# Editing an antibody Fv against a putative pre-16S rRNA nuclease

A histidine on a loop is the most distinctive residue of this site, its only aromatic ring among glutamates, arginines and small or aliphatic side chains. The target is a putative pre-16S rRNA nuclease from Actinomycetes, possibly just one domain of it. Every structure and binding outcome here was computed, and none was checked by experiment.

Target: MRVGRRLGLDYGSVRLGVAISDPHGVLATPYETLQLEVAITELIRIVEVEEIIEIVLGLPKHLNGSEGASADLVRAFAEDLRTCGVPIRFVDERSTTVSAAAQLRQSGRTSKTSKLIIDQATAVIILQGALDAEKSGRLPGEVLT

Starting Fv: VH: EVQLQESGPSLVKPSQTLSLTCSVTGDSRKGDIWSWIRKFPGNKLEYMGYIDERPITYYHPSLKSRISITRDTSKNQYYLQLNSVTTEDTATYYCASFPAFVWGAGTTVTVSS VL: DIVLTQSPATLSVTPGDSVSLSCRASQSDDAYIHWYQQKSHESPRLLIKYVFNSVSGIPSRFSGSGSGTDFTLSINSVETEDFGMYFCQQQVEANMTFGGGTKLEIK

Backbone model:
Amino acid sequence: MRVGRRLGLDYGSVRLGVAISDPHGVLATPYETLQLEVAITELIRIVEVEEIIEIVLGLPKHLNGSEGASADLVRAFAEDLRTCGVPIRFVDERSTTVSAAAQLRQSGRTSKTSKLIIDQATAVIILQGALDAEKSGRLPGEVLT
Amino acid sequence: EVQLQESGPSLVKPSQTLSLTCSVTGDSRKGDIWSWIRKFPGNKLEYMGYIDERPITYYHPSLKSRISITRDTSKNQYYLQLNSVTTEDTATYYCASFPAFVWGAGTTVTVSS
Amino acid sequence: DIVLTQSPATLSVTPGDSVSLSCRASQSDDAYIHWYQQKSHESPRLLIKYVFNSVSGIPSRFSGSGSGTDFTLSINSVETEDFGMYFCQQQVEANMTFGGGTKLEIK
């Protein structure tokens, strides 16, 4: 298990859900929801302040594993993330948004605040999945080279 | 800005315990691991071990029977003890923090009669 | 444990030459190799982090590349100040190991 905090990102066309891990990679927790317009500037700052060692980015795929236009947008965003100066790891996010939304609706949240919380919860699920995979001995997904 | 400085004896006799202190000044970073690394006269680096904030330690297997890393958070200091030293423990000793990549200046320790 | 093997052990060059230093990991290491320079009587200086990421204050003539088990530090147009020891370091496990080093010296 690597030492250092990770960020998990749930990319959207307007907003970016952000989750953070503890330094030992045990637990992903909500961090913030960023407006996409300022996301790169804020992520550079967060990476430095929190001493982030890796950014985990959800990559949407069709159920058959193929990629479409949404994945192209995520991959383009990842190129902008290079300026953060840490590795960028893509992980499969199939069905994660549906699970996060269902869990939050069961909690009774229905407001504008609920949308921000759903974005962060999706980022948590993405990041926690990557942390759990690393605990079992394998780093998930692929690294942007 | 975080700075690290090693201190301790420059000469230790065989079979004694080597004790070093790492003093940290500036912004203390929670969640970093505080490491000891040494460089032998042949320019080989050895990672000795670390202590974290919990405080959990890790020791290199070759040293596990003789090494101890401890801390005093009230003094912002980290300590290395290496028991039963031999001339093969002659090295320059560094403390370092990761993932910040901050290193101390190093302190040279000679083990000799 | 991941073993890092650096080659060559010594590299003799003339200032202005471009060089490549090799680091091989005993197991696949996705993106967690760091490169250091160490001159006599100094602490290690971080040159490149996470295989290829630049470090503030490091000249652009230093670059990193590689993937899997094979990693390279490149120095374009070596300057006299670049002579010294070069180490790779892995950060995949709790035991952060170093390679054996490459000595870069003047021919």

Numbering runs sequentially along each chain. Binder residues are marked VH or VL, and unmarked residues are the target's.

In the starting model, VH Asp52, Glu53 and Arg54 gathered around His24. VH Arg29 formed a salt bridge with Glu51, which also had VH Asp32 nearby. VH Ile33 rested on Val3, and VH Pro99 on Ile53. VL Tyr32 reached Arg2, Glu54 and Pro87, VL Tyr50 covered Ile53, Val86 and Pro87, and VL Asn53 lay against Gly85.

## 1. VH R29V/P99K

Binding-wise, the VH R29V/P99K candidate was predicted to be severely impaired relative to the start. It could not be placed reliably on the target. Valine cannot replace the salt bridge from VH Arg29 to Glu51, and lysine brought a charge where VH Pro99 had met the hydrophobic Ile53. Either could have been responsible.

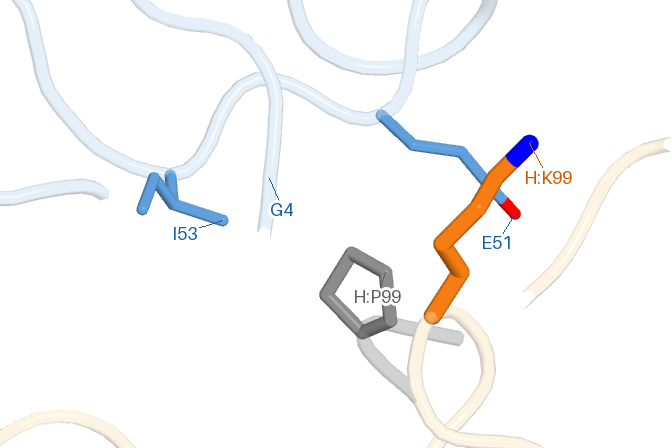
VH P99K laid onto the earlier pose, with the old side chain gray, the new one orange and target Gly4, Glu51 and Ile53 blue. In every panel, a dashed line is a polar contact in that particular model; the text goes by what most predictions agree on, which may be fewer bonds.

## 2. VH G31Y/VL Y32R

The binder with VH G31Y/VL Y32R was predicted to fall far short of the starting design. No trustworthy pose emerged. VH Gly31 had only grazed Pro23, but VL Tyr32 had hydrogen-bonded to Arg2 and Glu54 while lying against Arg2 and Pro87. An arginine there might repel Arg2, although the added bulk at VH 31 is also a suspect.

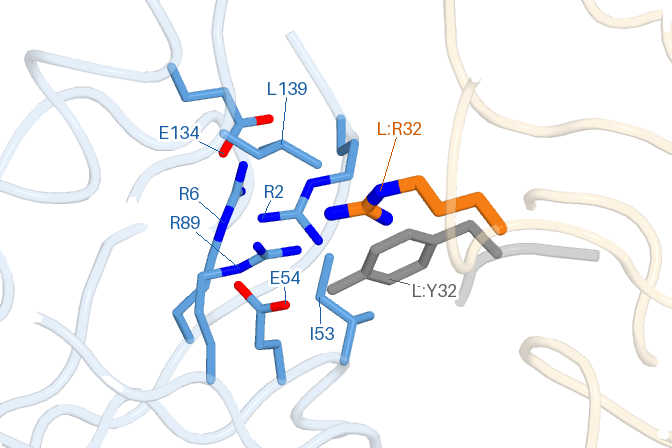
VL Y32R laid onto the earlier pose, near target Arg2, Ile53, Glu54 and Arg89.

## 3. VH G31R/VL Y32M

For VH G31R/VL Y32M, the computed result was a large loss of binding relative to the start. Again the placement was too uncertain to read contacts from. Methionine is uncharged, but lacks the ring and hydroxyl of VL Tyr32. Since VH Gly31 was replaced as well, the two effects could not be separated.

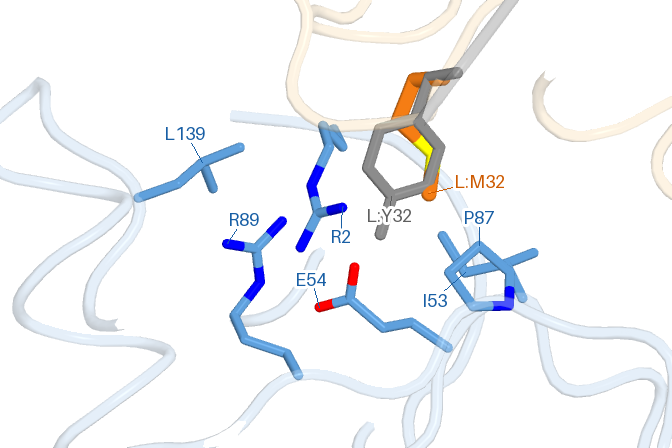
VL Y32M with target Arg2, Glu54 and Pro87.

## 4. VH F98M

Predicted affinity for VH F98M went down. VH Phe98, in CDR-H3, had no consistent target contact, whereas the methionine reached Val3. However, VH Ile33 moved from Val3 to Pro23, and although VH Tyr50 gained Val3 and His24, VH Asp52 lost its contact with His24 and VH Glu53 its hydrogen bond. The phenyl ring may support the surrounding loops.

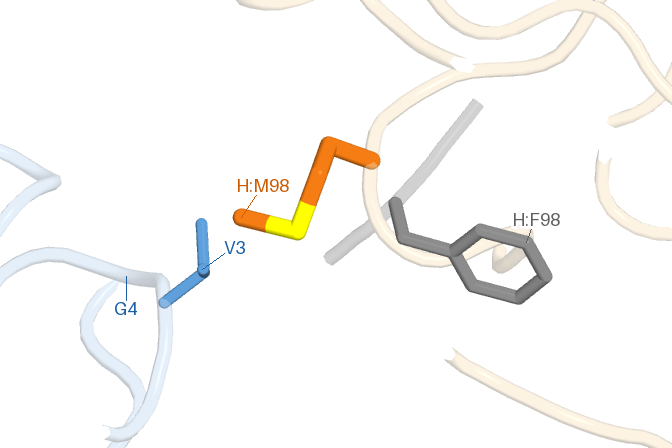
VH F98M beside target Val3 and Gly4.

## 5. VH G31P

The candidate carrying VH G31P underperformed the starting design in modelled binding. Proline settled against Pro23, which glycine had only brushed, so the contacts do not explain the loss. CDR-H1 may need glycine's backbone freedom here.

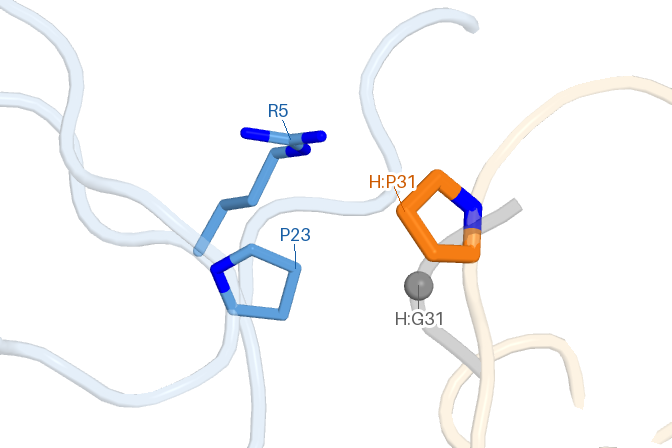
VH G31P beside target Arg5 and Pro23.

## 6. VH D32K/VL N53F

Binding-wise, VH D32K/VL N53F was predicted to be improved, and it became the best design so far. VH Asp32 had put a negative charge near Glu51. Lysine made a salt bridge there instead and lay against Pro23 and Arg5, despite the latter's like charge. VH Arg29 let go of Glu51, while VH Lys30 leaned on it and hydrogen-bonded to the Glu48 backbone. The VH Gly31 backbone also bonded to Glu51.

Meanwhile, VL Phe53 extended asparagine's contact with Gly85 across Val86 and Pro87, a nonpolar stretch suited to a ring. Both edits made chemical sense, but neither was tested alone.

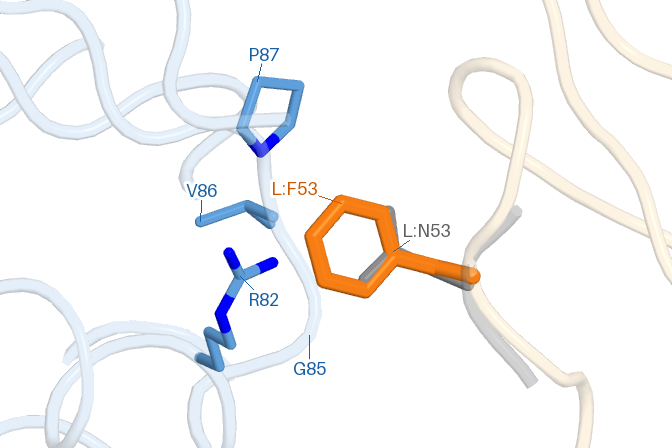
VL N53F with target Arg82, Gly85, Val86 and Pro87.

## 7. VL M96Y

The binder with VL M96Y was predicted to outbind candidate 6, and the edit was carried forward with the previous pair. Methionine at this CDR-L3 position had no lasting target contact, and tyrosine only skimmed Val3. That hardly explains the gain, though the ring may have firmed up packing between VH and VL.

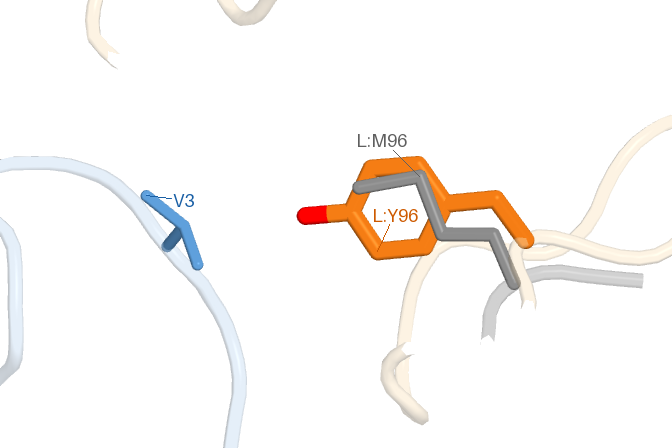
VL M96Y near target Val3.

## 8. VH G31R/VL V51A

For VH G31R/VL V51A, the prediction was a large loss relative to the best design so far. The backbone hydrogen bond from VH Gly31 to Glu51 gave way to a glancing arginine contact, and the binder shifted. VH Lys30 lost Glu48 and Glu51, VH Lys32 gained a salt bridge with Glu50, and VH Arg54 approached the like-charged Arg5. VL 51 had no steady target contact in either form, which points toward the glycine edit without proving it.

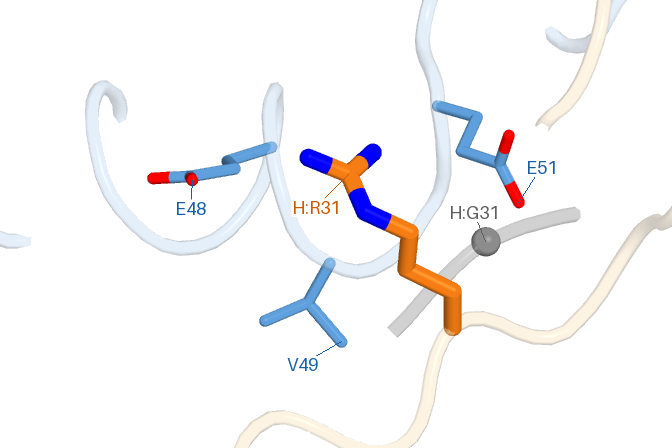
VH G31R near target Glu48, Val49 and Glu51, with the old binder laid onto the new pose.

## 9. VH F98M/VL D30E

Predicted affinity for VH F98M/VL D30E dropped steeply. VL Asp30 had formed a salt bridge with Arg89, which the longer glutamate did not keep despite its identical charge. VH Met98 stayed off the target, like the phenylalanine before it, yet VH Lys30 and Gly31 lost their hold on Glu48 and Glu51.

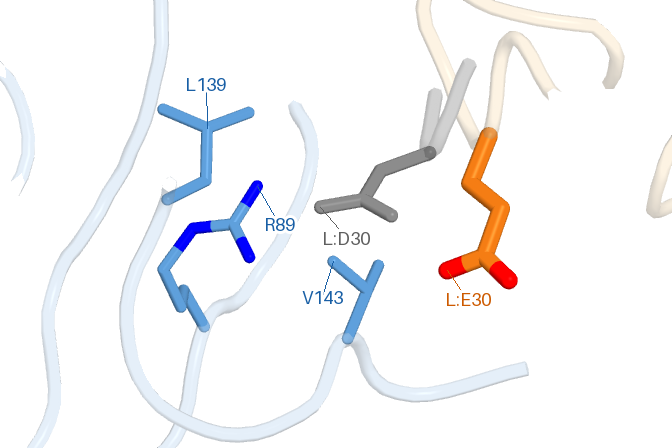
VL D30E with target Arg89, Leu139 and Val143.

## 10. VH F98M

Carrying VH F98M alone, the best design so far was predicted to bind much more weakly. Neither side chain engaged the target steadily, but VH Lys30 again lost Glu48 and Glu51. New hydrogen bonds from VH Asp52 to His24 and VL Tyr32 to Arg89 did not compensate. This edit could therefore account for candidate 9 by itself, probably through an indirect effect on loop shape.

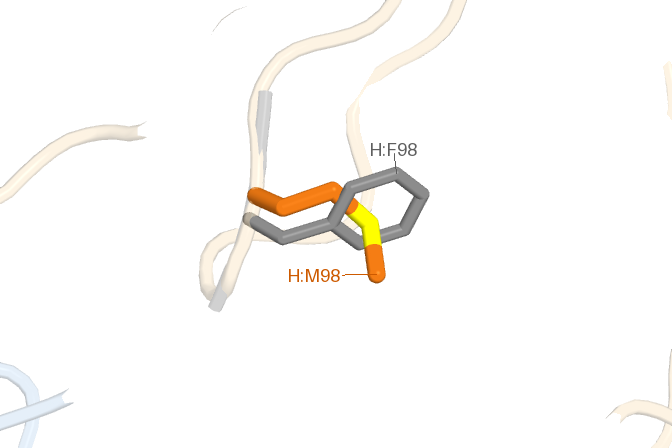
VH F98M, with no target residue close enough to be drawn.

## 11. VL F53R

Binding-wise, VL F53R was predicted to be badly impaired. Arginine hydrogen-bonded to the Arg82 and Val86 backbones and still lay along Gly85 and Val86, but gave up Pro87. Across the interface, VH Lys30 lost its bond to Glu48 and VH Lys32 its packing against Arg5. Nonpolar coverage seems to matter more at VL 53 than extra hydrogen bonds.

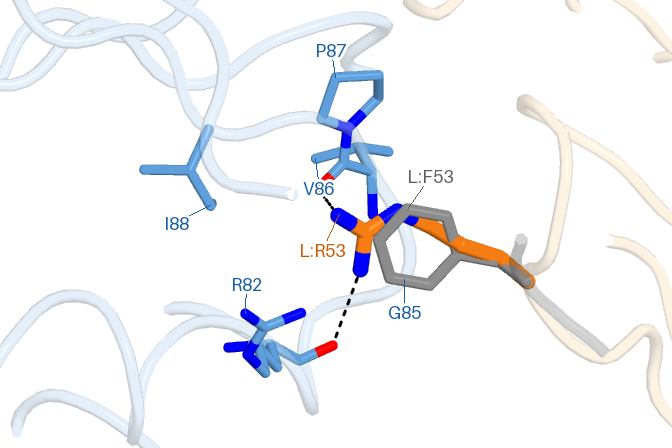
VL F53R with target Arg82, Gly85, Val86 and Pro87.

## 12. VL D30E/E93D

The binder with VL D30E/E93D was expected to underperform the best design so far. VL Asp93 found a hydrogen bond to the Met1 backbone, where glutamate had made no regular contact. VL Glu30, however, once more missed Arg89. That lost salt bridge is the likelier cause, though the edit was never isolated.

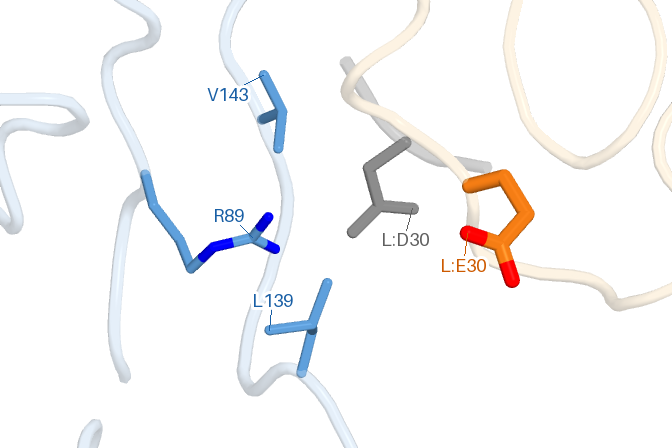
VL D30E near target Arg89, Leu139 and Val143.

## 13. VH P99N

For VH P99N, the modelled result was a loss relative to the best design so far. Proline had rested on Ile53, whereas asparagine turned to Glu51, hydrogen-bonding through both backbone and side chain. The binder shifted, forming salt bridges from VH Lys32 to Glu50 and VH Glu53 to Arg5, while VH Gly31 lost its bond to Glu51. The new polar contacts apparently did not make up for proline's rigidity and hydrophobic fit.

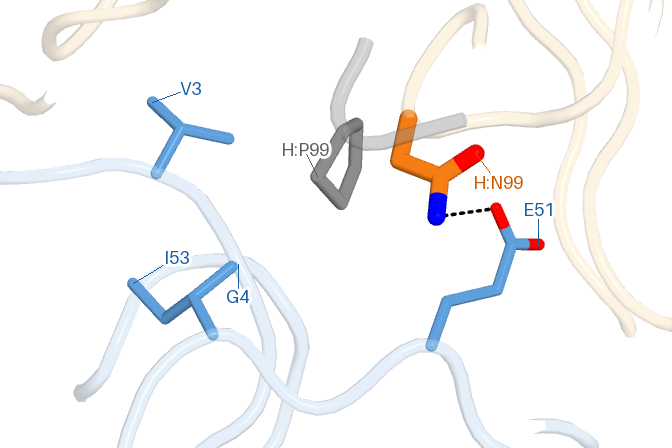
VH P99N with target Val3, Glu51 and Ile53.

## 14. VH F98M/VL A94L

Predicted affinity for VH F98M/VL A94L went down. Methionine reached Val3, as in candidate 4, but VH Lys32 came away from Arg5 and Pro23. Neither alanine nor leucine at VL 94 engaged the target, so the contacts leave it unclear why the loss was milder than in candidate 10.

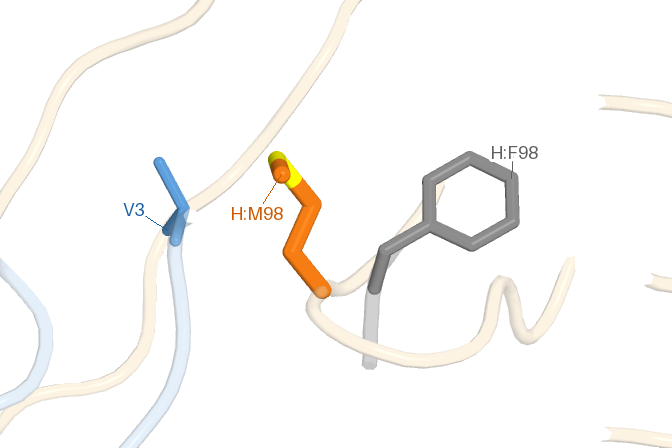
VH F98M next to target Val3.

## 15. VH G31E/P99N

The candidate carrying VH G31E/P99N fell far below the best design so far in computed binding. VH Glu31 lacked glycine's backbone bond to Glu51 and merely grazed Glu50, while VH Asn99 left Ile53 without finding another partner. The pose moved, and VH Lys30 lost Glu48 and Glu51. The drop exceeded that of VH P99N alone, suggesting that glutamate added a cost beside this acidic patch.

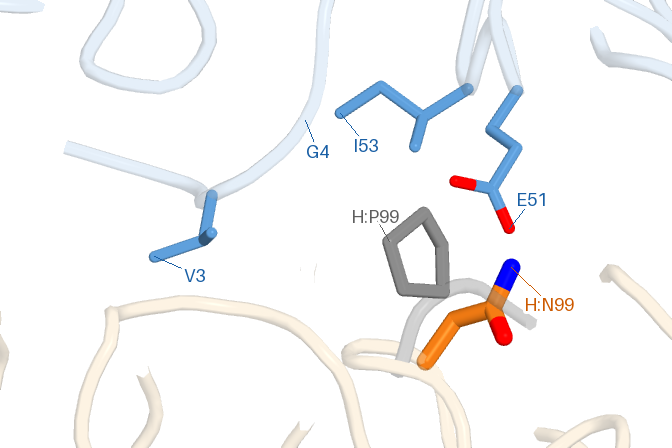
VH P99N with target Val3, Gly4, Glu51 and Ile53.

## 16. VH Y50I/VL Y96F

Binding-wise, VH Y50I/VL Y96F was predicted to be heavily impaired. Both tyrosines had lightly touched Val3, and neither replacement kept that contact. The binder shifted, and VH Lys30 and Gly31 lost their grip on Glu48 and Glu51. Such faint contacts at Val3 hardly explain so large a loss, so one or both tyrosines may help position the loops.

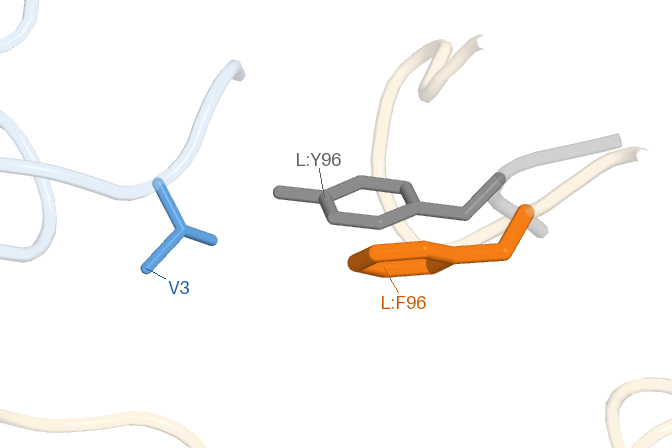
VL Y96F near target Val3.

## The best design and what the target wants

Candidate 7, with VH D32K/VL N53F/M96Y, was the best overall, with a confidently modelled interface and far better predicted binding than the start.

Final Fv: VH: EVQLQESGPSLVKPSQTLSLTCSVTGDSRKGKIWSWIRKFPGNKLEYMGYIDERPITYYHPSLKSRISITRDTSKNQYYLQLNSVTTEDTATYYCASFPAFVWGAGTTVTVSS VL: DIVLTQSPATLSVTPGDSVSLSCRASQSDDAYIHWYQQKSHESPRLLIKYVFFSVSGIPSRFSGSGSGTDFTLSINSVETEDFGMYFCQQQVEANYTFGGGTKLEIK

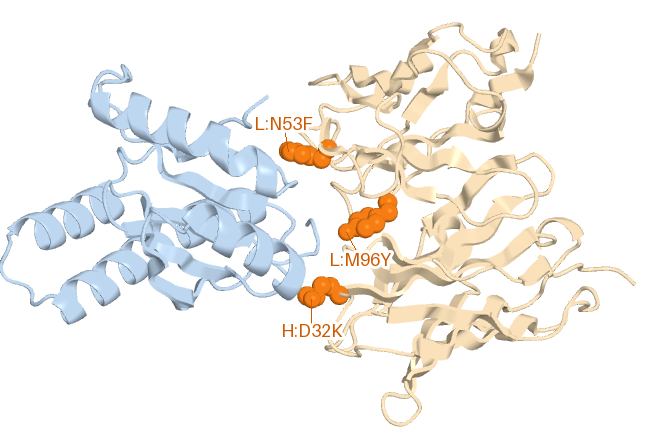
The final complex, with the target pale blue, the binder pale orange and side chains that differ from the start as orange spheres.

At Glu48 and Glu51, the predictions favor lysines at VH 30 and 32 with glycine between them. On the nonpolar surface from Ile53 to Gly85, Val86 and Pro87, they favor rings: VH Pro99, VL Tyr50 and VL Phe53. VL Tyr32 appears suited to Arg2 and Glu54, and the short VL Asp30 to Arg89, although neither was edited alone. VH Asp52, Glu53 and Arg54 at His24 and VH Ile33 at Val3 completed the interface, but alternatives went untested.

The predictions also favor keeping VH Phe98 and VL Tyr96, and possibly VH Tyr50, despite their minimal contact with the target. They argue against replacing VH Gly31, swapping VH Phe98 for methionine, or trading the hydrophobic contacts at VH 99 and VL 53 for hydrogen bonds.